# Substitutions in a minibinder against endoribonuclease YbeY

The binder covers a mixed surface on endoribonuclease YbeY from Chloroflexota: a helix with exposed hydrophobic side chains, neighboring strands, and loops bearing aromatic and acidic residues. The binder itself is a helical protein of 80 residues.

Target sequence: MSHQIEIYDEKELISENLDINTLIIKACNFTLKAEGVCSPKLLSINFTDDKEMAFLNNKYMGYNKTTDVLSFNEISIGTQEKYNWPKEEKVSHERIGEIIISVPQVIKQCMNNFNHECVKLVVHGLLHILGYDHALKKEELIMFNKTDDILSYIFKKN

Starting binder: MTKKEKLDLKIKKMKKFYILLKEYEKMDKKDVTDEQVKQLEDLIMDALDIYHVVKNKSLAARIARYYRKFKLFIKRLNSN

The predicted pose of the binder on its target:
């Protein structure tokens, strides 16, 4: 029973990075398993530039600046009934959310290890979708420790 | 307009956006007009503008998904 991880890069910002899609998929599947998610899920990850991220960050958060990641969880059962949304494309997996990542911010933050930083932001965004919250310092530390544990597993040397 | 009426109008526009997007995705790229693209763009931009007044997190995720689909559609139109 596998999860479906869709990766979108309409501006081809990561198209020459041959390893990153495989690493992201591995990290997301490991995170979901480690967090006890047993039913098959659909997660969407979208790579973008700073201009679009600043635009989206303004629309969603009210900040007039770019950021590295935005994440949105999807809880929609009551919402679907209330609003009678159009039927979407056939989807075999339950949608859990959207993650949006600015490639320039990954490059700025990565200290010469793009793949590690990119996977770190994806895992962090996924933990947010799964209900972890960094509004309290204690919860923030839990999220960072879980992220670090997952990264250690994904990037460990044998 | 009241907050509820503003929200209902925006949801109606989001529904219209999705229905039209699916209709236009079935068309040959050459047959999609600039007016149709503008129509989609106006609808999705209206959805993005109401985010600050919407407290329902599942609407935010749907808006993000619809915006992603719009961008992919525009890329397809320009891929020739």
């Amino acid at each position: 029973m596998s999860h479906q991880i869709e990766i979108y890069d309409e501006k081809e910002l990561i198209s020459e990075n041959l390893d990153i899609n495989t690493l992201i998929i591995k990290a997301c599947n490991f995170t979901l398993k480690a967090e006890g998610v047993c039913s098959p899920k659909l997660l969407s990850i979208n790579f973008t530039d700073d201009k679009e991220m600043a635009f989206l960050n303004n629309k969603y958060m009210g900040y007039n600046k770019t950021t590295d990641v935005l994440s949105f969880n999807e809880i929609s059962i009551g919402t679907q009934e209330k609003y009678n949304w159009p039927k979407e494309e056939k989807v075999s997996h339950e949608r859990i959310g959207e993650i949006i990542i600015s490639v320039p911010q990954v490059i700025k933050q990565c200290m010469n290890n793009f793949n590690h930083e990119c996977v770190k932001l994806v895992v962090h965004g996924l933990l947010h979708i799964l209900g972890y919250d960094h509004a309290l310092k204690k919860e923030e530390l839990i999220m960072f420790n879980k992220t670090d544990d997952i990264l250690s597993y994904i990037f460990k040397k044998n | 307009m009241t907050k509820k009426e503003k929200l209902d109008l925006k949801i109606k526009k989001m529904k219209k956006f999705y229905i039209l997007l699916k209709e236009y995705e079935k068309m040959d790229k050459k047959d999609v007009t600039d007016e149709q693209v503008k129509q989609l763009e106006d609808l999705i931009m209206d959805a993005l503008d109401i985010y600050h007044v919407v407290k329902n997190k599942s609407l935010a995720a749907r808006i993000a998904r619809y915006y992603r689909k719009f961008k992919l559609f525009i890329k397809r139109l320009n891929s020739n």

All structures and outcomes here are computed predictions, untested by experiment. Each round makes one substitution in the parent sequence, meaning the best design so far, and is judged against it.

## 1. M14Q

What happens when M14Q puts a polar amide in the binder's first helix, where Met14 rests against the target's Trp85?

The variant is predicted to bind worse, so Met14 stays. Gln14 still reaches Trp85, but an amide is probably a poorer partner for the indole ring than a nonpolar methionine.

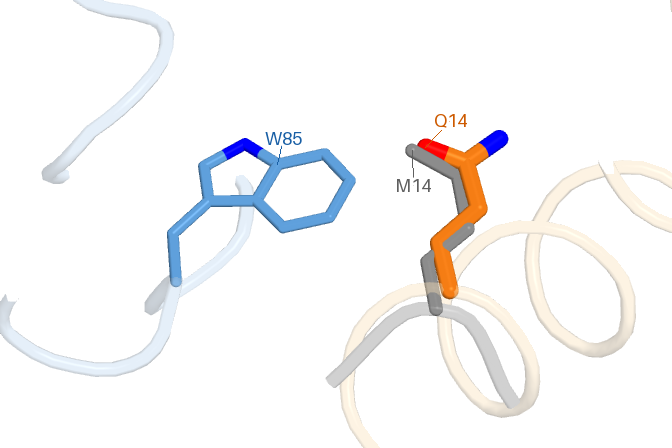
M14Q, with the old side chain in gray, the new one in orange and the target's Trp85 in blue. Throughout, dashed lines are the polar contacts of just the one model drawn; the discussion ignores those that don't recur across predictions.

## 2. R68P

In the binder's third helix, Arg68 hydrogen-bonds to the target's Tyr8 and Ser44, touches Asn46, and forms a salt bridge with Glu98 near Arg95. What does R68P do?

It brings a large predicted loss and is dropped. The binder can no longer be placed reliably on the target. Proline lacks arginine's polar group and may also distort the helix.

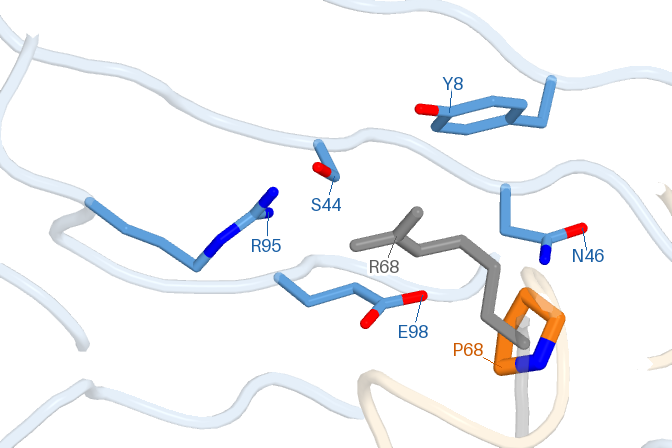
R68P beside the target's Tyr8, Ser44, Asn46, Arg95 and Glu98.

## 3. R68E

The binder's Arg68 lies near both the target's positive Arg95 and its negative Glu98. How does reversing the charge with R68E fare?

This variant is predicted to bind far worse, and Arg68 remains. Again no trustworthy arrangement emerges. Since glutamate suits a helix, the two results together suggest that arginine's own interactions matter.

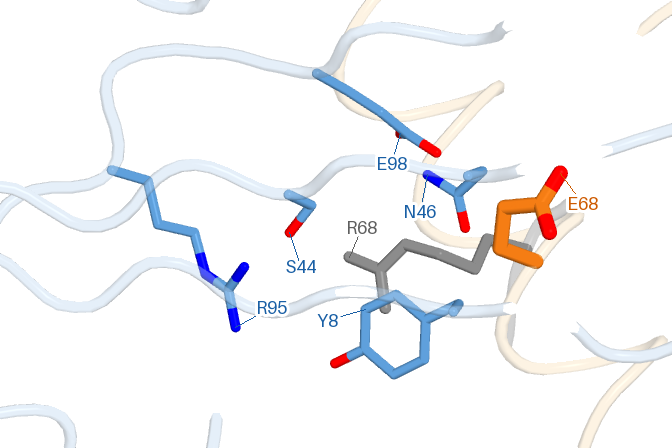
R68E among the target's Tyr8, Ser44, Asn46, Arg95 and Glu98.

## 4. L48W

Leu48, in the binder's second helix, lies against the target's Phe55, Lys59 and Tyr60. What comes of enlarging it with L48W?

Predicted binding is about the same, and the parent sequence keeps leucine. Trp48 retains the target's Phe55 and Lys59 while trading Tyr60 for Leu56, so one hydrophobic contact may simply offset another.

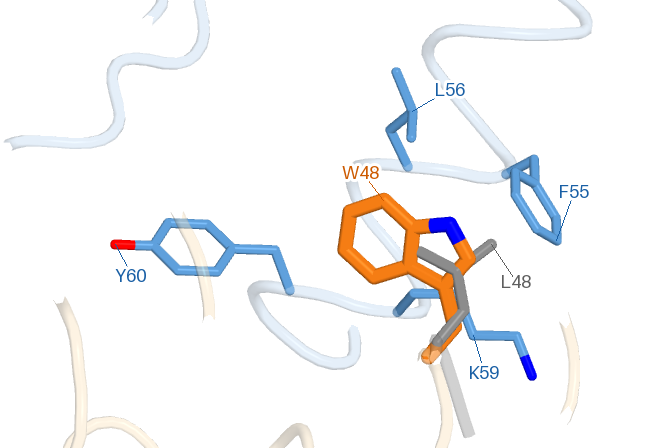
L48W with the target's Phe55, Leu56, Lys59 and Tyr60.

## 5. L72I

Does side-chain shape matter when L72I replaces Leu72, which touches the target's Tyr8 from the binder's third helix?

The prediction hardly moves, and Leu72 stays. Isoleucine meets the same tyrosine, which suggests that either branching pattern can supply this nonpolar contact.

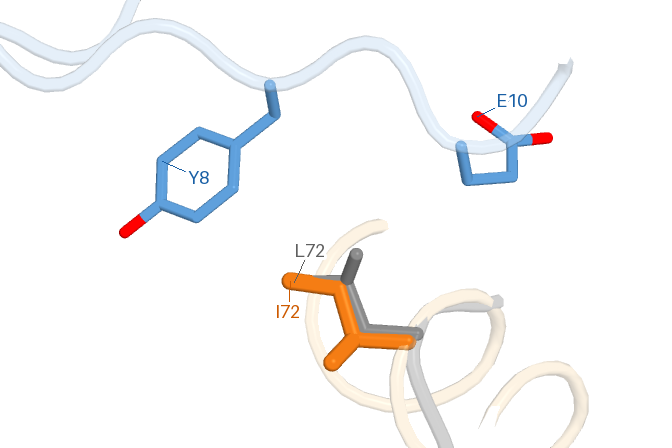
L72I near the target's Tyr8 and Glu10.

## 6. K57E

Lys57, early in the binder's third helix, only grazes the target's Asn73. What follows when K57E reverses its charge?

The result is a predicted gain, and K57E enters the parent sequence. Glu57 settles against the target's Asn73, hydrogen-bonding to its backbone and to His128. The binder's Ser58 adds a backbone-to-backbone bond with that asparagine. These bonds probably anchor this end of the helix, outweighing a lost hydrogen bond between the binder's Tyr67 and the target's Glu52.

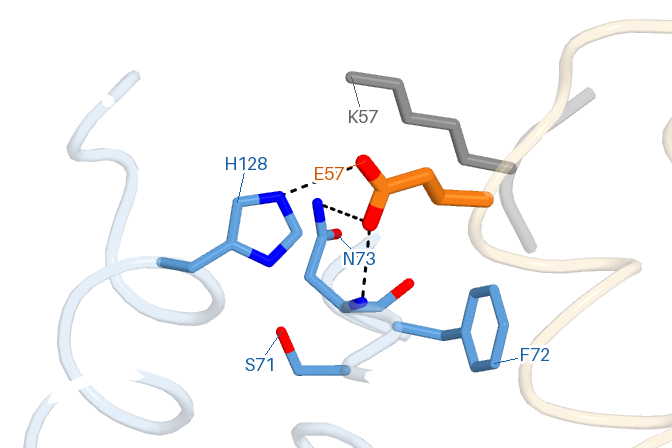
K57E alongside the target's Ser71, Phe72, Asn73 and His128.

## 7. A61Y

The binder's Ala61, one turn along, sits against the target's Phe72 and Glu74. How does the interface respond to an aromatic ring from A61Y?

A large predicted loss follows, so alanine is retained. Tyr61 also reaches the target's Asn73, Arg95, Gly97 and Glu98, but the hydrogen bonds from the binder's Glu57 and Ser58 disappear. The ring likely pushes the helix out of place, costing more than its added contacts return.

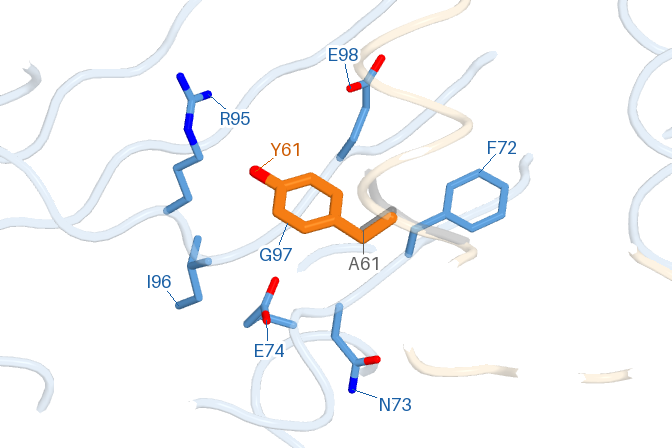
A61Y amid the target's Phe72, Asn73, Glu74, Arg95, Gly97 and Glu98.

## 8. K71E

What is the effect of K71E, where Lys71 in the binder's third helix forms a salt bridge with the target's Glu52?

The design is predicted to bind far worse, and Lys71 stays. Glu71 ends up close to the target's Glu10 and Glu52, so attraction presumably gives way to repulsion in this acidic patch.

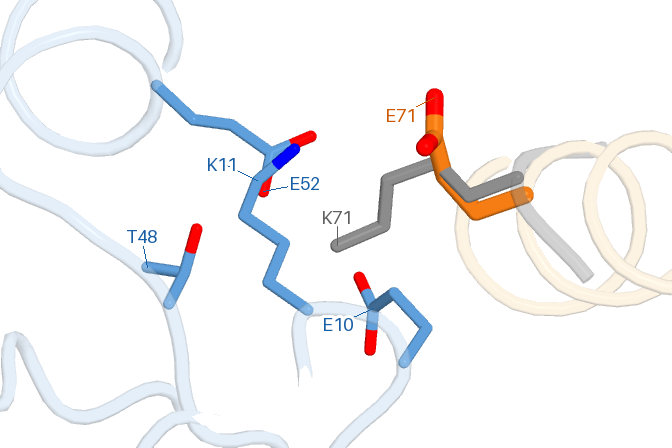
K71E with the target's Glu10, Lys11, Thr48 and Glu52.

## 9. R65K

Arg65, in the binder's third helix, forms salt bridges with the target's Glu74 and Glu88 and leans on Arg95 and Glu98. How does R65K, which preserves the charge, compare?

It gives a predicted loss and is set aside. Lys65 keeps both salt bridges but no longer touches the target's Glu98. Arginine's longer reach and broad, flat tip may fit this site better.

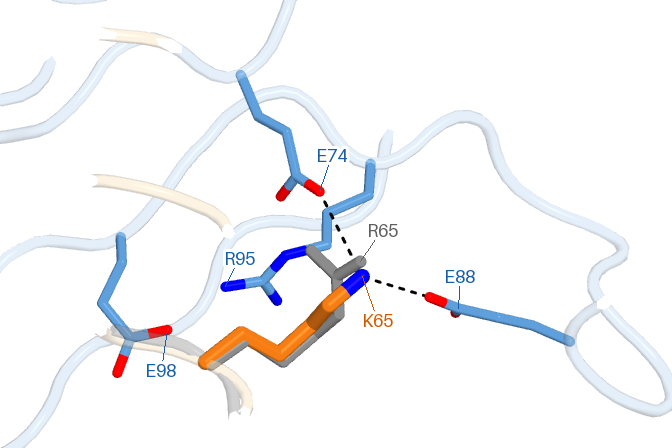
R65K among the target's Glu74, Glu88, Arg95 and Glu98.

## 10. L7V

Leu7, in the binder's first helix, makes only glancing contact with the target's Tyr83. What does shortening it with L7V do?

Predicted binding is essentially unchanged, leaving the parent sequence as it is. Val7 brushes the same tyrosine just as lightly, so neither residue seems to contribute much.

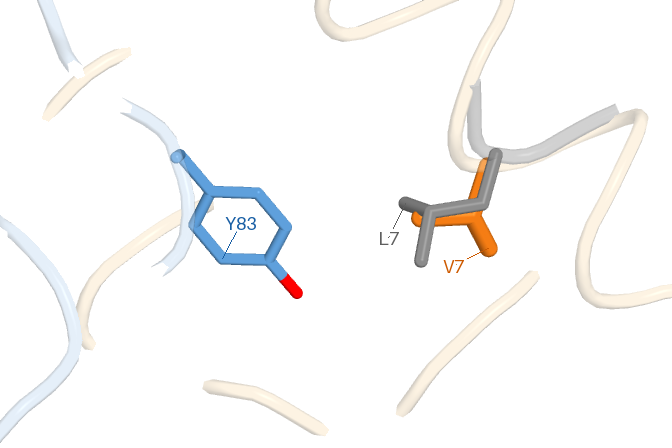
L7V near the target's Tyr83.

## 11. Y67V

In the parent sequence, Tyr67 on the binder's third helix rests on the target's Leu56. What happens when Y67V exchanges the ring for a small branched side chain?

The predicted loss is large, and Tyr67 is kept. The modelled complex is too uncertain to read contacts from. Valine may be too short to reach the target's helix, and it also favors helical structure less.

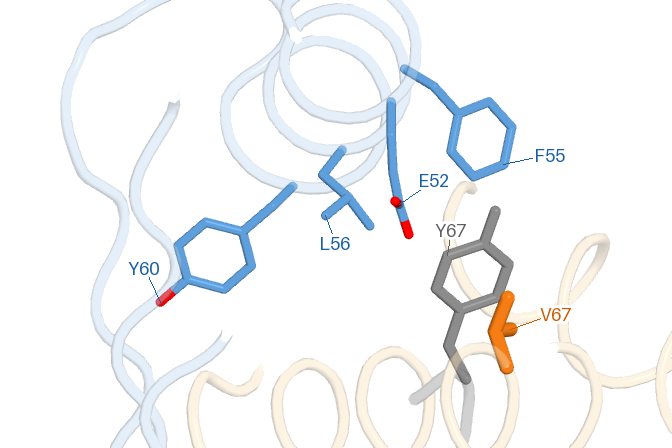
Y67V beside the target's Glu52, Phe55, Leu56 and Tyr60.

## 12. R65Y

How does R65Y fare, placing a neutral ring where the binder's Arg65 pairs with the target's Glu74 and Glu88?

It is predicted to bind worse, so arginine stays. Tyr65 hydrogen-bonds to the target's Glu88 and touches Arg95, but forms no salt bridge. Like lysine, it misses the target's Glu98, suggesting that this site favors arginine's shape and charge together.

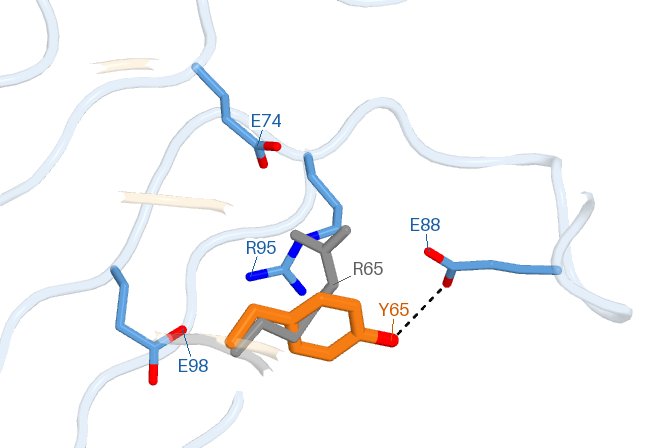
R65Y with the target's Glu74, Glu88, Arg95 and Glu98.

## 13. R62K

Arg62, in the binder's third helix, lies against the target's Trp85 and forms a salt bridge with Glu88. What difference does R62K make?

The outcome is a predicted loss, and Arg62 remains. Lys62 keeps both interactions, so the contacts do not explain the result. Arginine's flat guanidinium group may simply suit the tryptophan ring better.

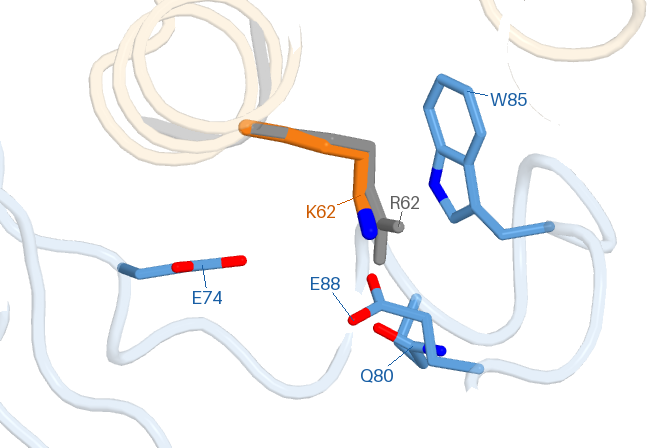
R62K alongside the target's Glu74, Gln80, Trp85 and Glu88.

## 14. I11L

Ile11, in the binder's first helix, nestles against the target's Tyr83 and Trp85. What comes of swapping it for its isomer with I11L?

The variant is predicted to bind far worse and is discarded. Leu11 touches both rings, while contacts shift elsewhere and the binder's Glu57 loses its bond to the target's His128. Different branching may alter how the binder sits, though the contacts do not clearly account for so large an effect.

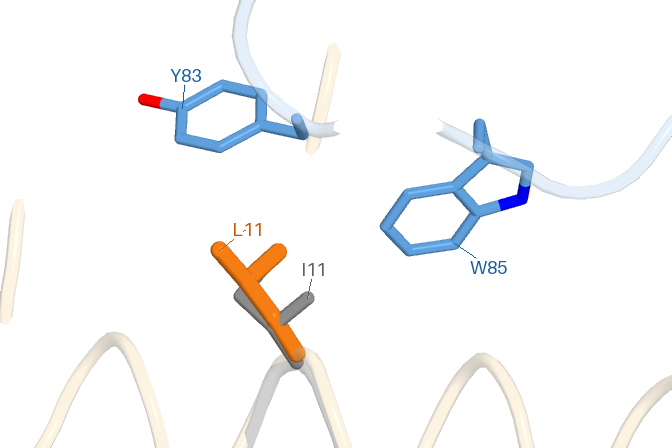
I11L beside the target's Tyr83 and Trp85.

## 15. I19V

Further along the binder's first helix, Ile19 touches the target's Pro86. Does trimming a methyl group with I19V matter?

The two designs are predicted to bind about equally well, and Ile19 stays. Val19 still meets the proline, so the extra carbon appears dispensable.

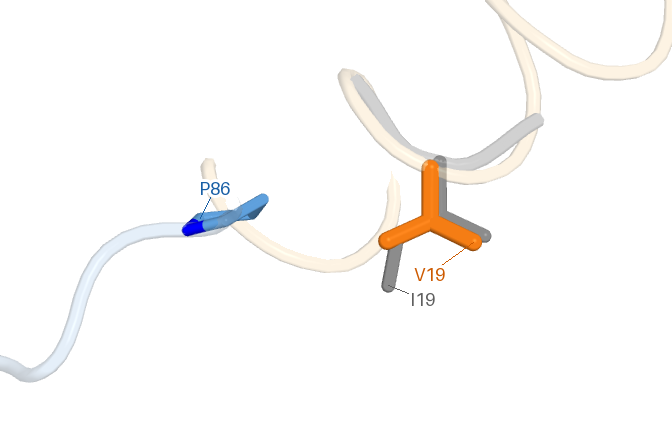
I19V next to the target's Pro86.

## 16. H52Q

His52, in the binder's second helix, hydrogen-bonds to the target's backbone at Lys59 and Gly62. What happens when H52Q replaces its ring with an amide?

There is a large predicted gain, and H52Q is carried forward. Gln52 bonds to the target's backbone at Asn58 and Lys59 and rests against Met61, while the binder's Ala64 gains contact with the target's Tyr60. The flexible amide probably matches the backbone at the end of this target helix better than a rigid ring does.

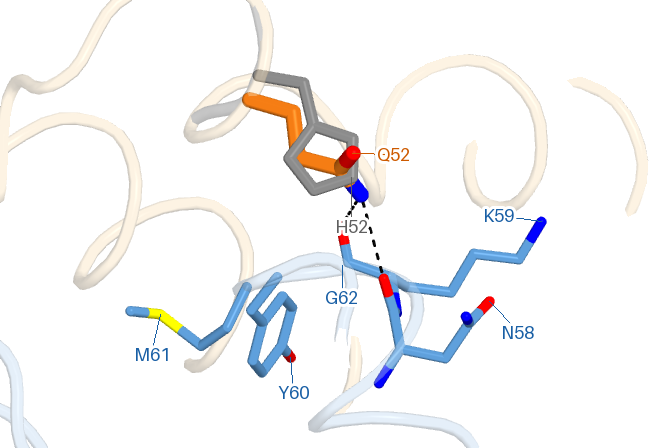
H52Q with the target's Asn58, Lys59, Tyr60, Met61 and Gly62.

## What does this target want from a binder?

The best design of the series carries K57E/H52Q and is predicted to bind far better than the start, with a confidently modelled interface.

Final binder: MTKKEKLDLKIKKMKKFYILLKEYEKMDKKDVTDEQVKQLEDLIMDALDIYQVVKNESLAARIARYYRKFKLFIKRLNSN

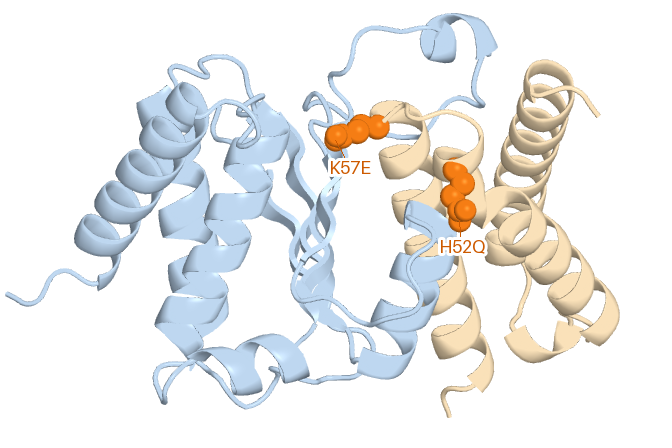
The final complex, with the target in pale blue, the binder in pale orange and the K57E/H52Q side chains as orange spheres.

The predictions favor a third binder helix that presents positive charge to the target's glutamates: arginine at positions 62, 65 and 68, and lysine at 71. That helix also does best, among the variants tried, with a small alanine at 61 and an aromatic tyrosine at 67. The binder's Gln52 and Glu57 supply polar groups that bond to exposed target backbone, while its Ile11 and Met14 give the target's Trp85 a nonpolar partner. Binder positions 7, 19, 48 and 72 tolerate the hydrophobic alternatives tried.

On the binder, the predictions argue against acidic residues at 68 or 71, proline at 68, bulk at 61, valine at 67 and a polar amide at 14. They also disfavor some seemingly conservative swaps, namely lysine at 62 or 65 and leucine at 11, even though most of the original contacts survive.